User: The target is a Tyr recombinase domain-containing protein from Bacillales.

Target sequence: MKTVQPIRDDRIIEGMKHYFRSRSMRNYLFFCIGIYSGLRVSDLLTITVREARYNYINKVEKKNGHSKRFVVHPSIRSDLDTFIADKADDEYLFASRQRKTISQLKQQPIDRSTAYRFLNEAARKFGLEEFGNHTLRKTWGYRLYQQDERNLALLIDAFGHSDMRVTLRYIGLTQDLLDRATMRMR

Starting minibinder: SEIEELRRELRRSKPAFDEAYPLFQEAKRRTGGDPVAAFRSLPPTEKRILADYVFDAILLQIAEADQ

Modelled complex:
């Protein structure tokens, strides 16, 4: 069983962005938000149009009401605004193109298999290994640490001292740092 | 599950991490305890092994905290 790998080559990331943008704005935005946010695919699939209208997307966890937040990267803001301009706030951002369900009043989001299908189609065209559950999140993490080797070295050092609470606190205390790192990504 | 997959991935990558991390510790010793200088002195392969493992462990911590 292979270990899931991030996309490490920026030229491949740019090629995939271009590929998706020329074929499907929905899939383009899915890929971009995935690599800029570090969200799980399951969380990406539940983003609503209302959430996407703001500079930050806030995801409220069902279990405890806590929100997860990420900044919308500037490079996609205009495309995202255009994409949602004619959509209702209660629609899913990444809605299925299939006919509506029994209710006929709601579109459903694309499912995980649909997302992985278009991601893997693009991956094959660029010679990448198959997308796993965490490829987007690992790509997000890889791009963060490329930007700031100093912070990565300090994180690795803290991790080696074996206090997982300190490591988690280090990450959790720096939401502003994560937002700034996202804004610096290309 | 996400947790089980991350634990499995970490188990597979742990031997490489266990080989790379002592090189980081030795580099720290050579640089007077400076983790930044130590990390910068490592070969690219070892840098990648350390970073990938630690990020996977952080993803696991986040997943476990969300339970």

All structures and binding effects here are model predictions, untested by experiment.

What does the binder replacement V54P do?

Expert: V54P is strongly disfavored by the calculation. V54, in binder helix 3, rests against the target's L155, I156 and F159, whereas the mutant has no reliable pose. Proline lacks a backbone NH and probably disrupts the helix. The starting sequence remains the working design.

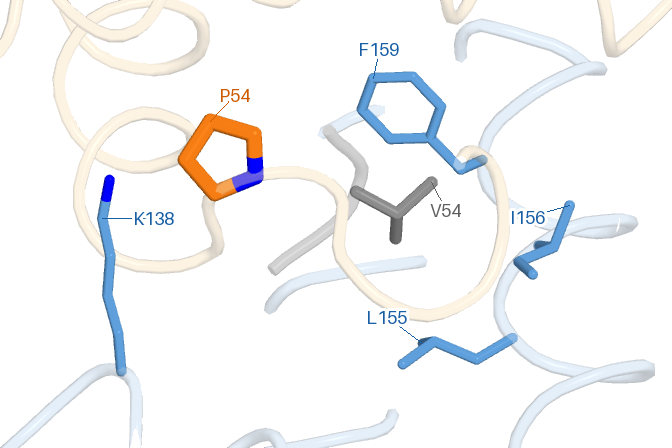
V54P overlaid on the earlier pose near target L155, I156 and F159, with the old side chain gray, the new orange and target residues blue. In every panel, a dashed line is a polar contact in that particular model; the text follows the consensus of the predictions, so the two can differ.

User: And A51F, in the same helix?

Expert: Predicted binding is improved, and A51F enters the working design. Alanine touches target Y145 and L152; phenylalanine keeps these and reaches G141 and Y142. The ring likely fills hydrophobic space that a methyl group leaves empty.

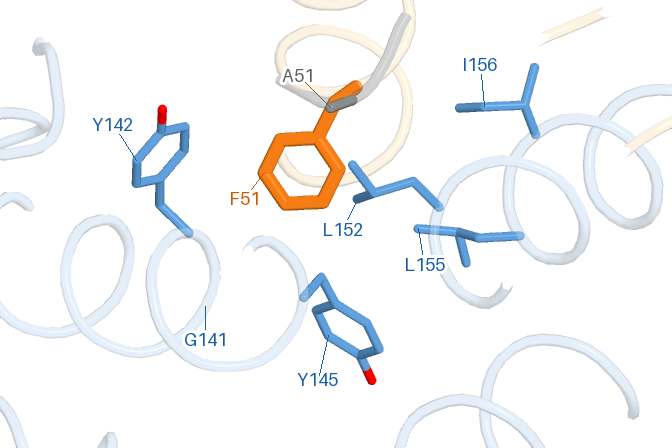
A51F beside target G141, Y142, Y145 and L152.

User: What about E2S, in helix 1?

Expert: E2S is computed to be unfavorable and is dropped. The glutamate forms salt bridges with target R40, K63 and R137, while serine only grazes the surface. This basic patch appears to suit a long, acidic side chain.

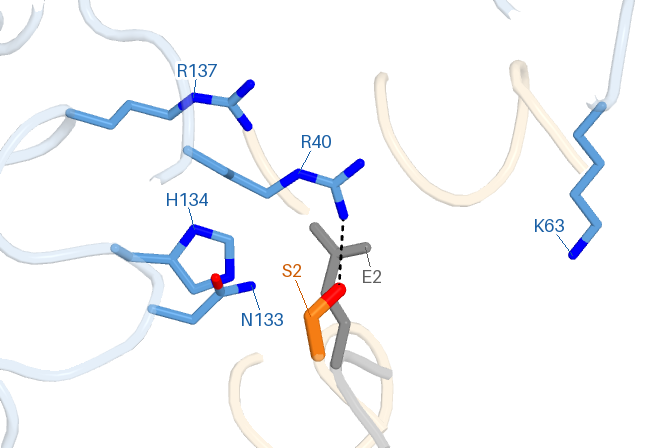
E2S near target R40, K63, H134 and R137.

User: How does F55Y+A57V+L59F fare?

Expert: Predicted binding is essentially unchanged, so the working design stays. In helix 3, Y55 hydrogen-bonds to the target backbone at K138 and Y142, V57 retains alanine's contact with F159, and F59 packs against H134, R137 and K138, which leucine only brushes. The binder's E2 loses its salt bridges, perhaps offsetting those gains.

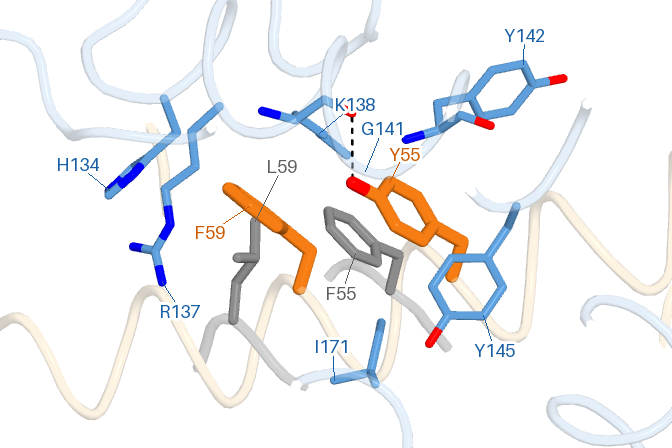
F55Y and L59F near target H134, R137, K138 and Y142.

User: What happens with L6F+Y21F?

Expert: Predicted affinity rises, and both helix 1 replacements are kept. F6 lies against target H134, as leucine does. F21 settles onto I156 and G160, which tyrosine scarcely reaches. Losing the hydroxyl may suit that nonpolar surface, but neither replacement is assessed alone.

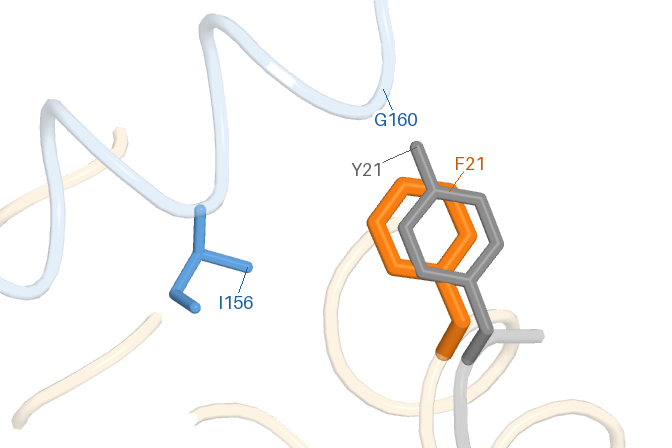
Y21F beside target I156 and G160.

User: And K47R+D52S+D56G?

Expert: This mutant is predicted to destabilize the complex severely and is discarded. The original helix 3 residues form salt bridges with target E149, R8 and K138, respectively; afterward, no dependable pose emerges. Removing the acids and placing flexible glycine in a helix could both contribute.

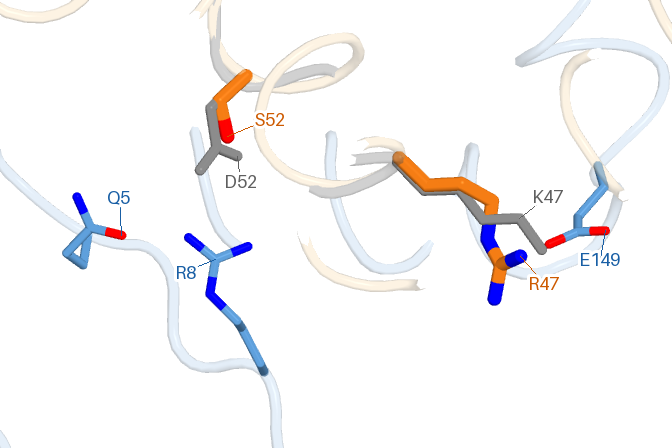
K47R and D52S overlaid on the earlier pose near target R8 and E149.

User: What does R12I do?

Expert: The calculation favors R12I, which joins the working design. Arginine, in helix 1, touches target M1 and hydrogen-bonds to its backbone. Isoleucine gives up that bond but packs against M1 and T3, suggesting that compact nonpolar contact serves better here.

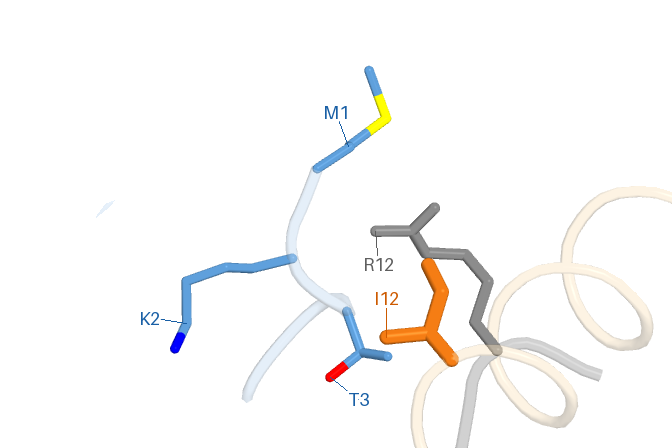
R12I beside target M1, K2 and T3.

User: How about E2R+L50M+F51L?

Expert: Predicted affinity falls sharply, so none is retained. In the working design, E2 pairs with target R40 and R137, L50 touches I156, and F51 sits against Y142 and Y145. The mutant cannot be placed confidently. Charge repulsion at position 2 and loss of the ring at 51 are plausible causes, though inseparable here.

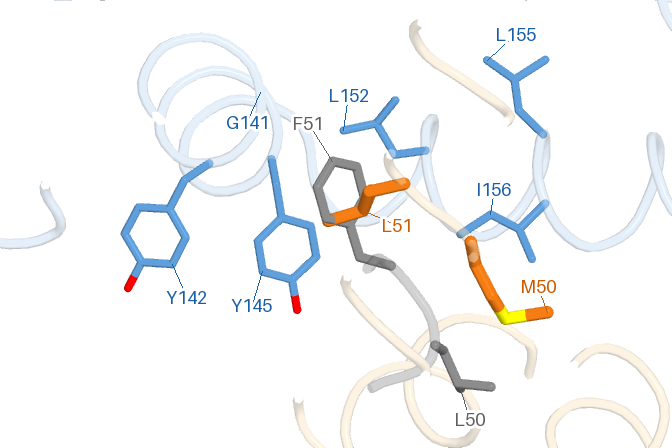
F51L and L50M near target Y142, Y145, L152 and I156.

User: And V36L+A57Y?

Expert: Predicted binding is reduced, and the pair is set aside. In helix 2, valine contacts target R150, A153 and L154, while leucine shifts to E149 and R150. Y57 touches F159, as alanine does, and binder K47 loses its salt bridge to E149. These contacts do not single out a cause.

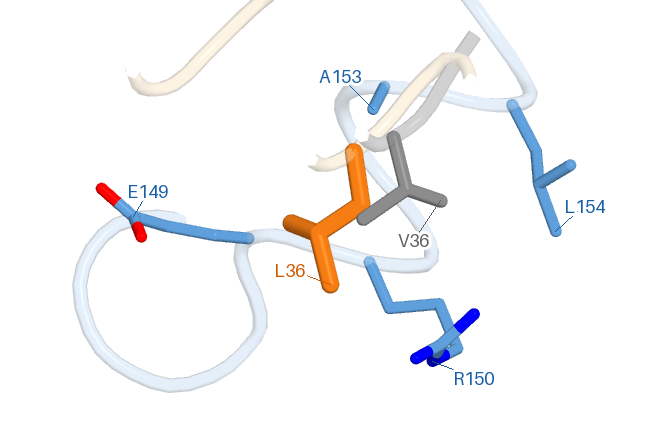
V36L near target E149, R150, A153 and L154.

User: What comes of E9Y+F17I+D66S?

Expert: The combination is computed to be highly unfavorable and is not kept. Y9 still touches target T3 and V4 but loses glutamate's salt bridge to K138 and hydrogen bond to the V4 backbone. I17 gives up phenylalanine's contact with F159, and S66 lacks aspartate's salt bridge to target R40. The losses may add up.

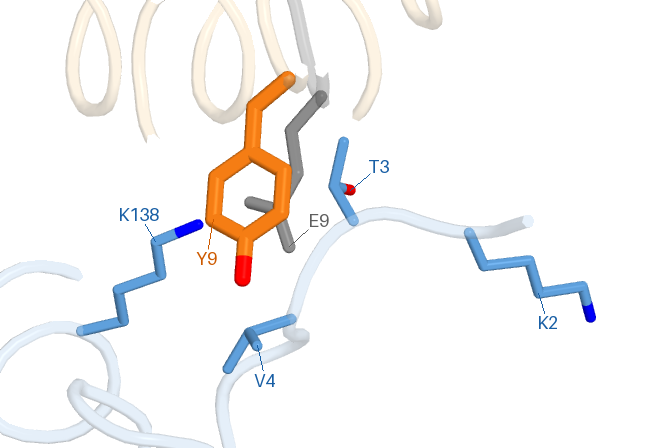
E9Y near target T3, V4 and K138.

User: What about R48Q?

Expert: The calculation shows little difference, leaving the working design as it is. The helix 3 arginine sits near the like-charged target R8, and glutamine swaps that repulsion for a hydrogen bond. The contacts do not explain why this brings no clear benefit.

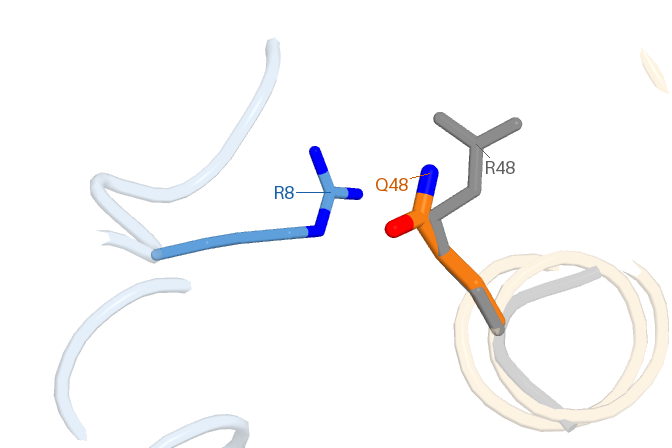
R48Q beside target R8.

User: And V36L+F39Y+R48D?

Expert: This mutant is predicted to stabilize the complex and becomes the working design. L36 again shifts toward target E149, and Y39 keeps phenylalanine's contacts with E149, L152, A153 and I156. D48 turns repulsion from R8 into a salt bridge. Binder F17 and Y53 lose contact with F159, and K47 its bridge to E149. No single replacement can be credited.

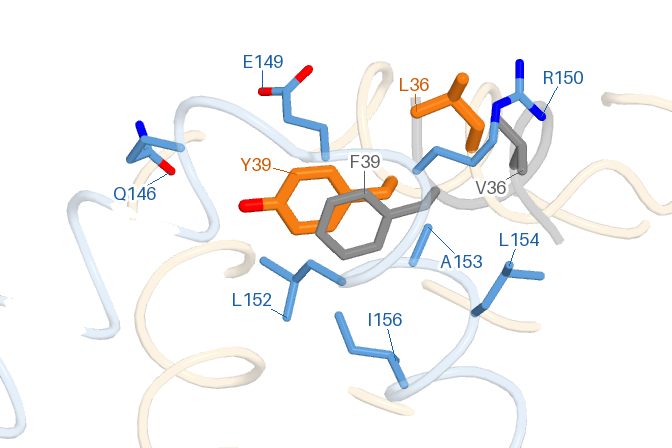
F39Y and V36L near target E149, R150, A153 and I156.

User: What does D48N do to that design?

Expert: Predicted binding is about the same, so D48 stays. Asparagine still touches target R8 without the salt bridge, while binder E2 gains one with R137. Together with R48Q, this suggests that charge at position 48 matters little by itself.

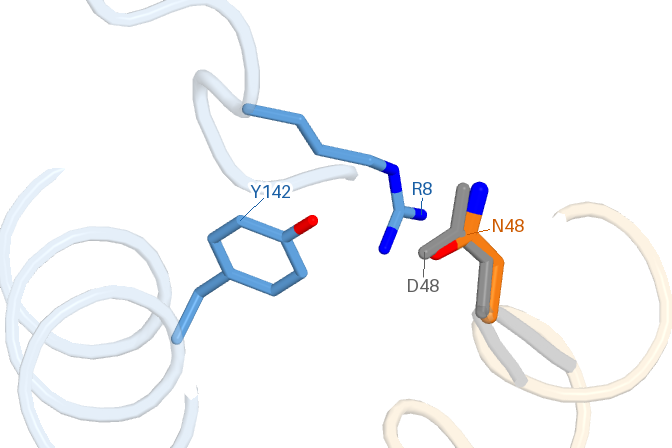
D48N near target R8 and Y142.

User: How does Q61E fare?

Expert: Q61E is heavily disfavored by the calculation and is left out. Glutamine, late in helix 3, packs against target T167 and L168. Glutamate makes no lasting contact, the binder shifts, and its E2 loses contacts with target R40, K63 and H134. A charge may be costly against this uncharged patch.

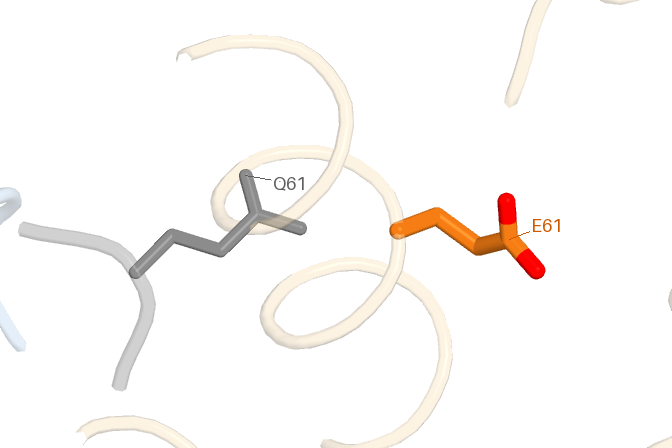
Q61E with the old binder overlaid on the new pose, and no target residue near enough to draw.

User: And D56R?

Expert: Predicted affinity falls steeply, so D56 is retained. The aspartate forms a salt bridge with target K138. Arginine hydrogen-bonds to T3 but brings positive charge near R8 and K138, and that repulsion likely outweighs the new bond.

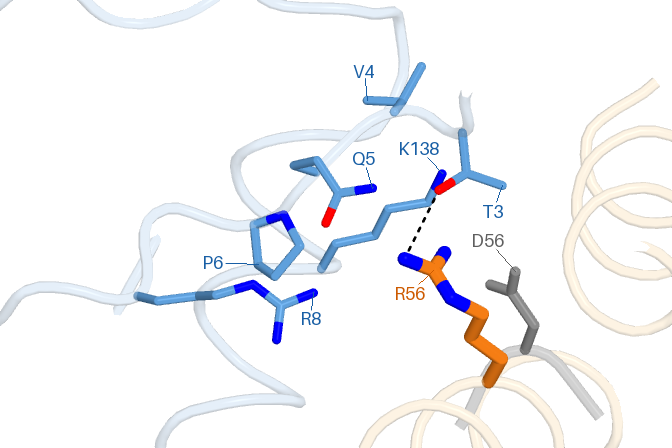
D56R near target T3, R8 and K138.

User: Which design is best overall, and what does this target want?

Expert: The best carries L6F+R12I+Y21F+V36L+F39Y+R48D+A51F. Its predicted binding is far better than the starting design's, with a confidently modelled interface.

Final sequence: SEIEEFRRELRISKPAFDEAFPLFQEAKRRTGGDPLAAYRSLPPTEKDILFDYVFDAILLQIAEADQ

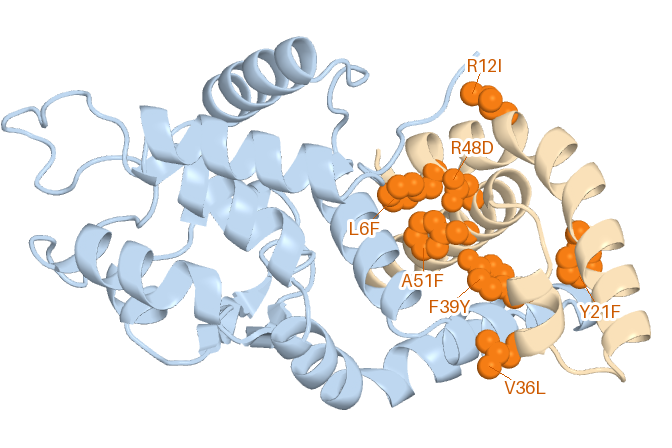
The final complex, with the target pale blue, the binder pale orange and replaced side chains as orange spheres.

The predictions favor a hydrophobic center with well-matched charges around it. An aromatic ring at binder position 51 suits target Y142, Y145 and L152, with F55 alongside. Binder F21, F24, Y39, L50 and V54 surround target I156, while nonpolar I12 suits target M1 and T3.

Acids are favored at binder position 2, facing target R40 and K63, and at 56, facing K138. Binder E9, D52 and D66 also meet basic residues, though they are replaced only in combinations. Position 61 prefers neutral glutamine to glutamate, and 48 is tolerant.

The calculations argue against proline at 54, serine at 2, arginine at 56 and glutamate at 61, and against assuming that an added hydrogen bond or salt bridge will improve predicted binding.